# Mutating a minibinder against NADH-quinone oxidoreductase subunit 2

The starting design was a 63-residue minibinder that laid two helices against its target, bacterial NADH-quinone oxidoreductase subunit 2. All structures and binding effects described here were computed, not measured.

Target sequence: MSELSSNAKKVIEDHIGRYPSKQAVTLPALHIVQEETGCVSNRAMKEIAEILGLSPAQIHDTMSFYGFFRTEEDPVGKVRVWICRSLPCMLRGGEELLAELCERWGVQPGGTTADGQITLELAECLGACDGAPCMLVNDELSLRVDADEVEKQVRGNG

Starting binder sequence: GGIQYLRDALALARFLKAEGKIYKGRFLFLQAAAKQRARIKNDPEALAEYYRIYEDFVREFLQ

A model of the two together, with the target as the first chain:
């Protein structure tokens, strides 16, 4: 049985004609798959490779470069939260925010809560340091956040 | 490899912006740009291309 849904395959195939090479389609393909299932499994990597006419090693190299794709051993939680680790953000309350969220959720950066609901990650600069501390919460930019506001945003997705 | 990863990230960011997910697109590009910048060493042509791609991103996503 195919790991990729019919919709995922169709969207990946639609991208082939829009890019200068099949190698260039690898990133959107990885994105599509992870959005559907929380990870890119080994089977999914092989299926992407087959669709694109590439080797599984080429898919794996692309996946490893970006650092935001997970394998089936460590899937993304239902809500993914990225806290900016730039120095301006950390100096303007980001370090305290990170410590509070780690304590509340029982995780370290990169970890997912035991119930699989929240993944907490460190990000490079989000381009919004004048609104420090800033975070990306479930694909939305949040400025001047504290732990209570982050908790509210995460629960609002649930 | 190389600078092509950043071009690919810009293409994905444009796709996500068109789907109404502009902050996700910004995020993904900025992470890729930081990693790519760290990998450019003694390659003036790659560095020039890096900044051309980055300028397109700024114009399209940060103005």
């Amino acid at each position: 049985m195919s790991e990729l849904s019919s919709n995922a395959k169709k969207v990946i195939e639609d991208h082939i004609g829009r890019y200068p090479s099949k190698q260039a389609v690898t990133l959107p393909a990885l994105h599509i798959v992870q959005e559907e299932t929380g990870c890119v499994s080994n089977r999914a990597m092989k299926e992407i490779a087959e669709i694109l006419g590439l080797s599984p090693a080429q898919i794996h190299d692309t996946m490893s470069f970006y650092g935001f794709f997970r394998t089936e051993e460590d899937p993304v939680g239902k809500v993914r939260v990225w806290i900016c680790r730039s120095l301006p953000c950390m100096l303007r309350g980001g370090e305290e925010l990170l410590a509070e969220l780690c304590e509340r959720w029982g995780v370290q950066p990169g970890g997912t809560t035991a119930d699989g609901q929240i993944t907490l990650e460190l990000a490079e600069c989000l381009g919004a340091c004048d609104g420090a501390p800033c975070m990306l919460v479930n694909d939305e930019l949040s400025l001047r956040v504290d732990a209570d506001e982050v908790e509210k945003q995460v629960r609002g997705n649930g | 490899g190389g600078i092509q990863y950043l071009r690919d990230a810009l293409a994905l960011a444009r796709f996500l912006k068109a789907e109404g997910k502009i902050y996700k697109g910004r995020f993904l590009f900025l992470q890729a740009a930081a990693k790519q910048r760290a990998r450019i060493k003694n390659d003036p042509e790659a560095l020039a291309e890096y900044y051309r791609i980055y300028e397109d991103f700024v114009r399209e996503f940060l103005q």

The binder's first helix lay across a helical part of the target. Binder Tyr5 rested on target Thr62, Phe65 and Tyr66, and binder Leu12 on target Leu27, Pro28 and His31. The second helix also reached the target's strands and loops, where binder Phe27 met target Trp82, Leu126 and Leu136, and binder Lys24 formed salt bridges with target Glu35 and Asp139.

## Step 1: Phe15Glu

Given Phe15Glu, the binder was predicted to bind the target better. In the first helix, phenylalanine had simply leaned on target His15. Glutamate kept that contact and added hydrogen bonds to target His15 and Tyr19, suggesting that these polar rings preferred a hydrogen-bond acceptor to a plain hydrocarbon. Although binder Lys35 lost its hydrogen bond to the target backbone, the variant became the best design so far.

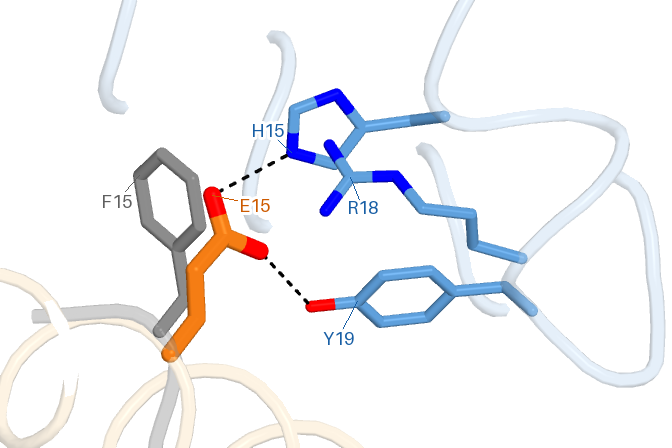
Phe15Glu, with the old side chain in gray, the new one in orange, and target His15, Arg18 and Tyr19 in blue. Dashes in these pictures mark polar contacts in a single prediction; the discussion ignores those that don't recur across predictions.

## Step 2: Ala32Tyr

Predicted binding by the Ala32Tyr variant fell far behind that of the best design so far. The alanine, in the second helix, had sat against target Tyr66. Tyrosine also reached target Leu27 and Phe68 and hydrogen-bonded to target His31. These added contacts did not explain the loss, though the ring may have crowded a space suited to a methyl group. Alanine was retained.

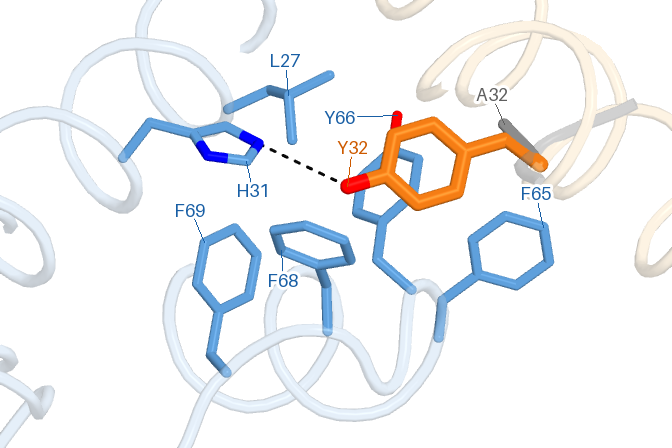
Ala32Tyr among target Leu27, His31, Tyr66 and Phe68.

## Step 3: Tyr5Thr/Leu16Tyr

The model indicated that Tyr5Thr/Leu16Tyr weakened the interface. Binder Thr5 kept the backbone hydrogen bond to target Tyr66 but packed only against target Phe65. At binder position 16, tyrosine merely grazed the target, as leucine had. Losing the broad ring at position 5 was a plausible cause, but the two effects could not be separated. Neither mutation was kept.

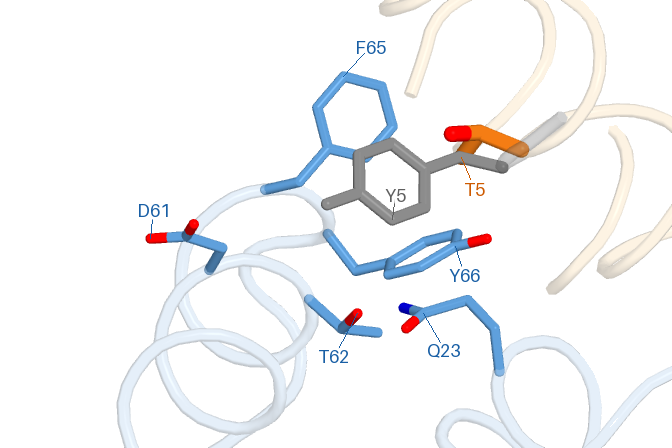
Tyr5Thr beside target Thr62, Phe65 and Tyr66.

## Step 4: Phe27Trp

As a result of Phe27Trp, predicted affinity decreased. The larger ring gained target Phe68 and Ala123 but left target Leu136. Nearby, binder Arg26 and Gln31 lost hydrogen bonds to the backbone of target Leu126 and Glu124, respectively. The bulky indole may have disturbed the second helix's fit against this loop, and it was set aside.

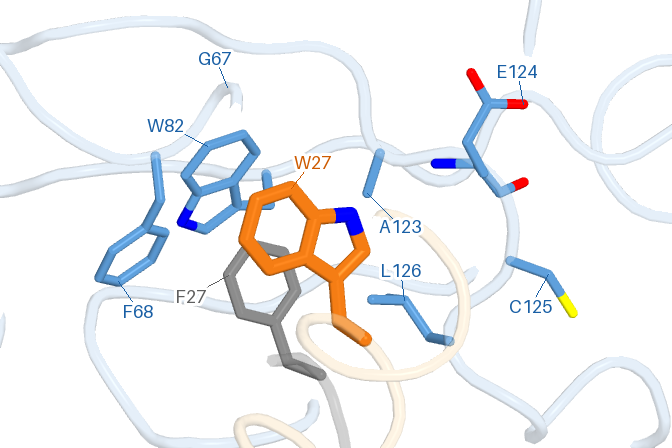
Phe27Trp with target Phe68, Trp82, Ala123 and Leu126.

## Step 5: Ala9Gly

The prediction for Ala9Gly was a large loss in affinity. Alanine had only brushed target Leu27 and Tyr66. Glycine made a backbone hydrogen bond to target Tyr66, but binder Tyr5 stopped packing against that residue. Because glycine favors helices much less than alanine does, it may have loosened the first helix. Alanine stayed.

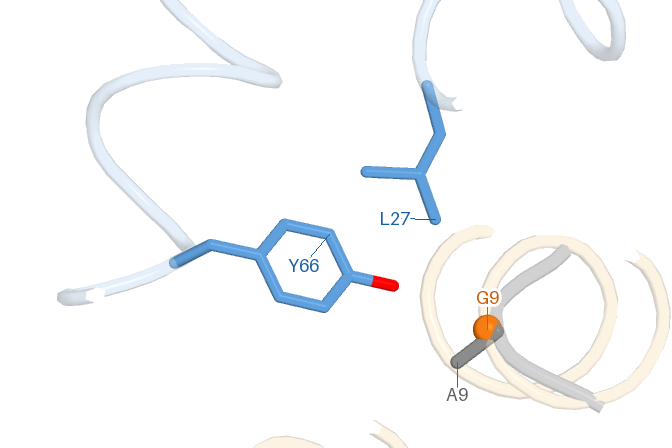
Ala9Gly near target Leu27 and Tyr66.

## Step 6: Arg26Met

With Arg26Met, the binder was expected to bind far worse. From the second helix, arginine had hydrogen-bonded to the backbone of target Leu126 and Gly127, whereas methionine made only glancing contact with target Leu126. A methionine side chain has no donor to offer a loop's carbonyl oxygens, which probably explained the loss. The mutation was discarded.

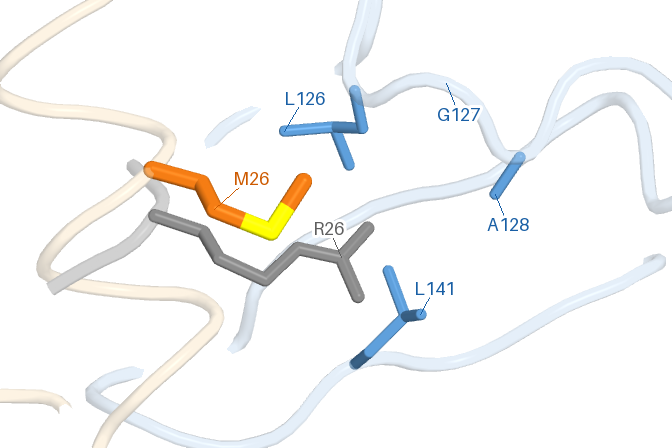
Arg26Met alongside target Leu126, Gly127 and Ala128.

## Step 7: Tyr5Trp/Tyr23Arg

Computed binding by the Tyr5Trp/Tyr23Arg variant trailed that of the best design so far by a wide margin. Binder Trp5 traded packing against target Tyr66 for target Asp61. Binder Tyr23 had rested on target Leu141, which arginine scarcely reached, and binder Arg26 lost its hydrogen bonds to the target loop. Either mutation could have been responsible, and both tyrosines remained.

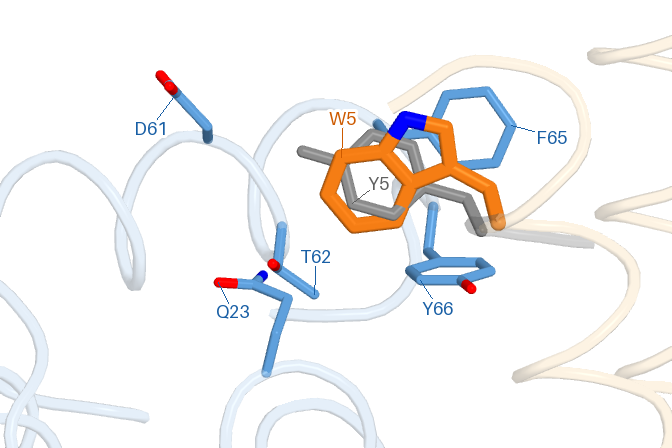
Tyr5Trp near target Asp61, Thr62, Phe65 and Tyr66.

## Step 8: Lys35His

In the model, Lys35His greatly weakened the interface. The lysine, in the second helix, had lain along target Phe65 and Tyr66, while histidine hardly met either. Lysine's long, flexible chain probably supplied nonpolar contact that the shorter, stiffer histidine could not. Lysine was kept.

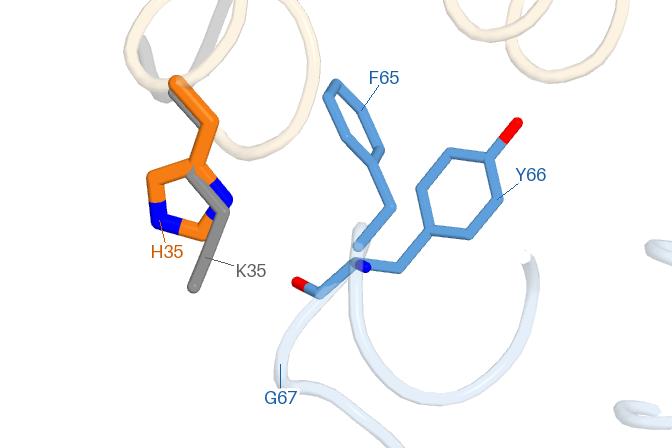
Lys35His beside target Phe65, Tyr66 and Gly67.

## Step 9: Lys24Arg

Predicted affinity increased as a result of Lys24Arg. Like lysine, arginine formed salt bridges with target Glu35 and Asp139. Elsewhere, binder Phe27 gained target Phe68 and Ala123, while binder Leu30 and Gln31 lost contacts with the target loop. The contacts gave no clear explanation, although the broad guanidinium group may have spanned the two carboxylates more comfortably. Arg24 joined Glu15 in the best design so far.

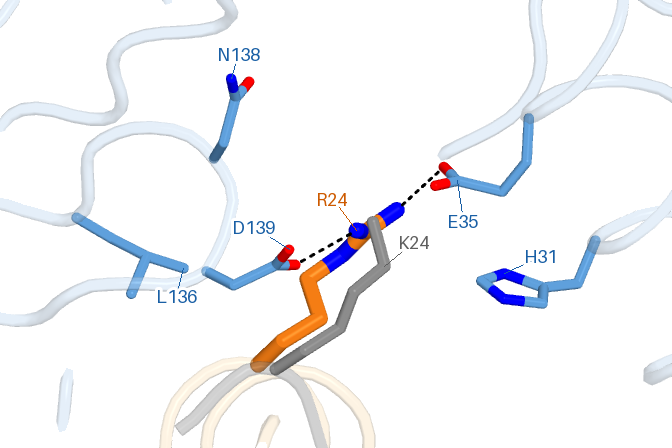
Lys24Arg with target His31, Glu35 and Asp139.

## Step 10: Asp8Tyr/Glu15Ser

For Asp8Tyr/Glu15Ser, the computed verdict was a loss in affinity. Binder Tyr8 kept the aspartate's contact with target Ala24 and added target Leu27. Binder Ser15, however, lost the glutamate's hydrogen bonds to target His15 and Tyr19, presumably because it was too short. That may have outweighed the added packing, though neither mutation was tested alone. Both were dropped.

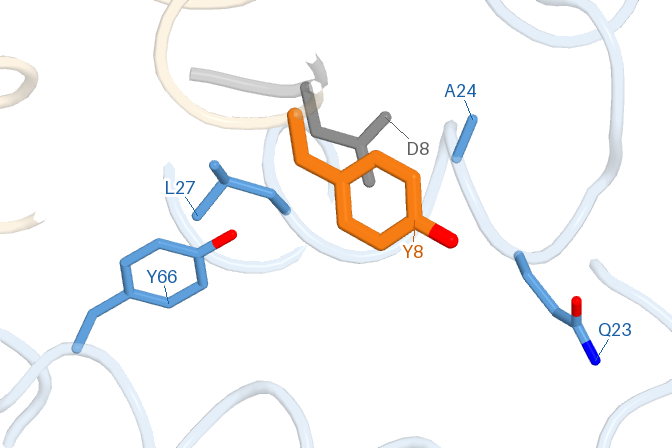
Asp8Tyr near target Gln23, Ala24 and Leu27.

## Step 11: Arg24Lys/Lys35Arg

A binder given Arg24Lys/Lys35Arg was predicted to bind less well. Binder Lys24 still paired with target Glu35 and Asp139 but no longer packed against the latter. Binder Arg35 hydrogen-bonded to the backbone of target Phe65, as lysine did in the best design so far, and added contact with target Tyr66. Undoing step 9 could have accounted for the decline, leaving the effect of Lys35Arg uncertain. The pair was not adopted.

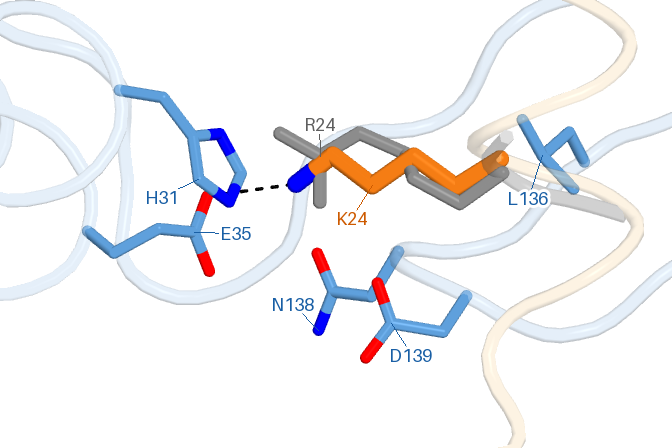
Arg24Lys with target Glu35, Leu136 and Asp139.

## Step 12: Ala11Phe/Leu28Lys

Modelled binding by the Ala11Phe/Leu28Lys variant fell far short of the best design so far. Binder Phe11 extended the alanine's contact with target Tyr19 to target Pro20. Binder Leu28 had rested on target Phe68, and lysine brought a charge against both that ring and target Trp82, possibly at a cost in lost hydration. The whole binder also shifted, its Glu15 leaving target His15 and pairing with target Arg18. Neither mutation could be singled out, and neither was kept.

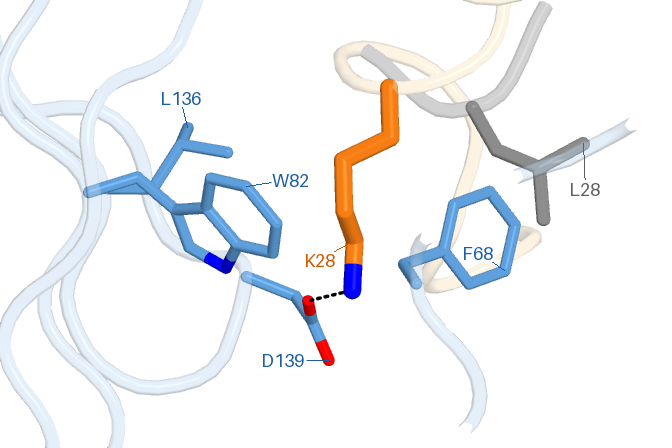
Leu28Lys among target Phe68, Trp82 and Leu136.

## Step 13: Tyr5Phe/Glu15Lys

According to the model, Tyr5Phe/Glu15Lys sharply weakened the interface. Binder Phe5 preserved the tyrosine's contacts and added target Asp61, whereas binder Lys15 lost the hydrogen bonds to target His15 and Tyr19. This pointed toward position 15, where a lysine side chain cannot act as an acceptor, though the missing hydroxyl at position 5 may also have mattered. The variant was discarded.

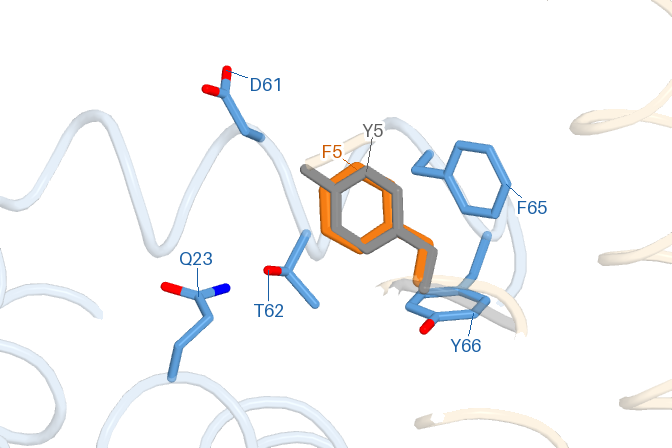
Tyr5Phe beside target Asp61, Thr62, Phe65 and Tyr66.

## Step 14: Leu16Ser

With Leu16Ser, predicted affinity dropped steeply. Leucine had only skimmed target His31, and serine made no lasting contact with the target. So small a change hardly explained the result. Leucine may instead have supported the binder's own fold, an idea consistent with binder Lys21, in the nearby loop, losing its packing against target Asp139. Leucine was retained.

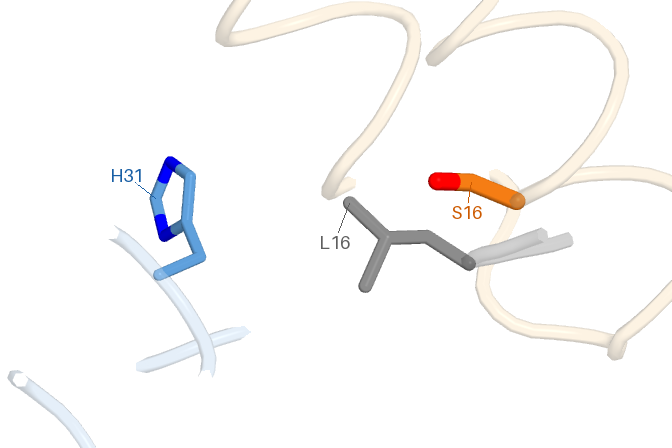
Leu16Ser near target His31.

## Step 15: Phe27Leu/Gln36Ala

The prediction for Phe27Leu/Gln36Ala was a gain in affinity. Binder Leu27 gave up target Phe68 but kept target Trp82, Ala123, Leu126 and Leu136. Binder Leu30 now met target Cys125, and binder Gln31 regained its hydrogen bond to the backbone of target Glu124. Binder Ala36, like the glutamine before it, only grazed target Phe65. Leucine may have let the helix settle against the loop, and alanine may have stabilized that helix, but their contributions were not separated. Both entered the best design so far.

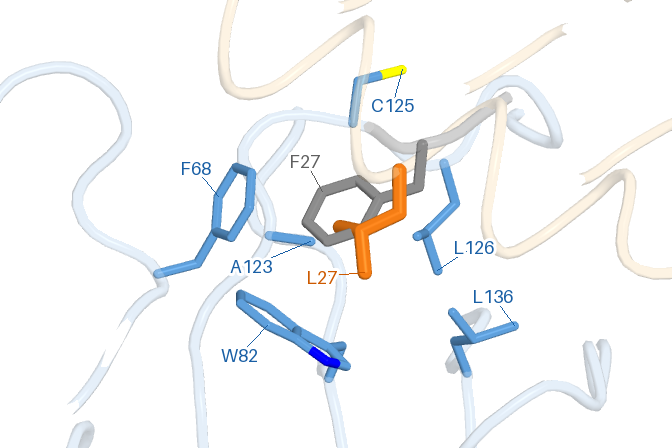
Phe27Leu among target Trp82, Ala123, Leu126 and Leu136.

## Step 16: Tyr5Gly

Given Tyr5Gly, the binder was expected to bind worse. Its backbone hydrogen bond to target Tyr66 survived, but the packing against target Thr62, Phe65 and Tyr66 vanished. This single mutation suggested that the ring itself contributed, although glycine's flexibility could have added to the cost. Tyrosine stayed.

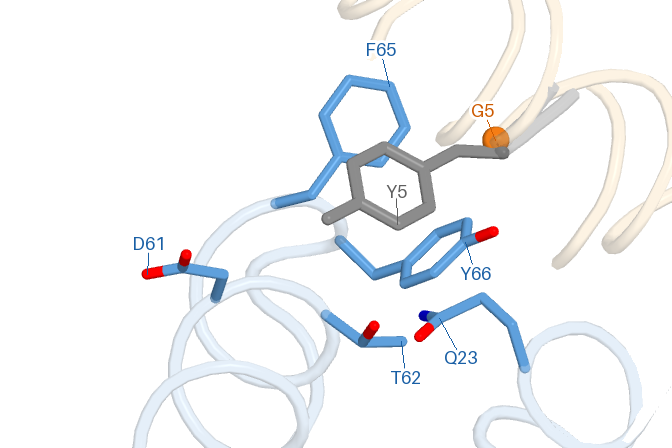
Tyr5Gly with target Thr62, Phe65 and Tyr66.

## Step 17: Asp8Tyr/Glu15Lys

Predicted binding by the Asp8Tyr/Glu15Lys variant trailed that of the best design so far. Binder Tyr8 reached beyond target Ala24 to target Gln23 and Leu27. Binder Lys15 lay against target His15 but made none of the glutamate's hydrogen bonds. As in steps 10 and 13, losing those bonds was a likely cause, though again a second mutation was present. The pair was rejected.

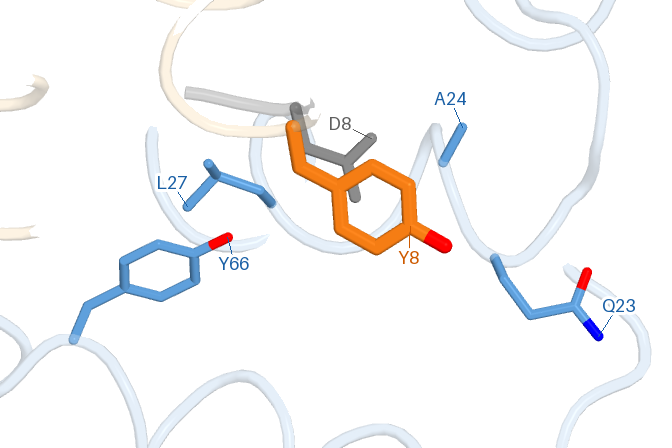
Asp8Tyr beside target Gln23, Ala24, Leu27 and Tyr66.

## Step 18: Leu27Tyr/Gln31His

The model indicated that Leu27Tyr/Gln31His left the interface about as strong as before. Binder Tyr27 exchanged target Leu136 for target Phe68 and hydrogen-bonded to target Trp82. Binder His31 stayed against target Phe68 but bonded to the backbone of target Tyr66 instead of target Glu124. Gains and losses may have balanced, and the best design so far was unchanged.

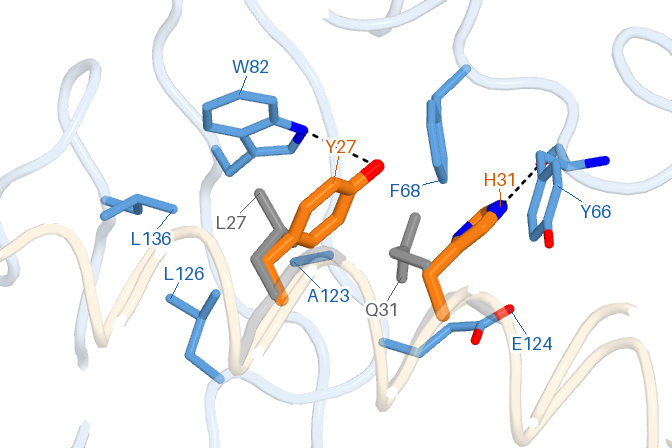
Leu27Tyr/Gln31His with target Tyr66, Phe68, Trp82 and Glu124.

## The final design: Phe15Glu/Lys24Arg/Phe27Leu/Gln36Ala

The best design overall combined the mutations from steps 1, 9 and 15. It was predicted to bind far better than the starting design, and its interface was modelled with confidence.

Final binder sequence: GGIQYLRDALALARELKAEGKIYRGRLLFLQAAAKARARIKNDPEALAEYYRIYEDFVREFLQ

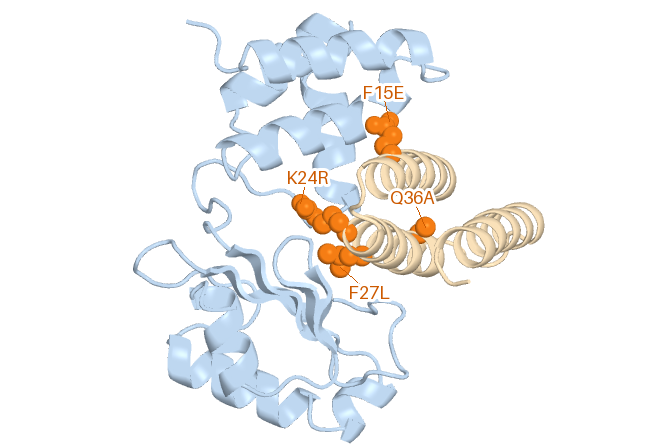
The final complex, with the target in pale blue, the binder in pale orange, and the side chains that differ from the start as orange spheres.

## What the predictions favored

On the binder's first helix, the predictions favored tyrosine at position 5 to cover target Thr62, Phe65 and Tyr66, and glutamate at 15 to hydrogen-bond with target His15 and Tyr19. Binder Leu12 provided nonpolar contact between them but was never varied.

On the second helix, they favored arginine at 24 for target Glu35 and Asp139, arginine at 26 for the loop backbone at target Gly127, and a long side chain such as lysine at 35 for target Phe65 and Tyr66. The hydrophobic patch around target Trp82 suited leucine at binder position 27, introduced together with alanine at 36. Tyrosine at 27 did about as well when paired with histidine at 31.

The predictions disfavored tryptophan at binder position 27, tyrosine in place of the small alanine at 32 and, less certainly, a charge in place of leucine at 28. They also argued strongly against glycine at 9 and serine at 16, even though the alanine and leucine preferred there scarcely touched the target.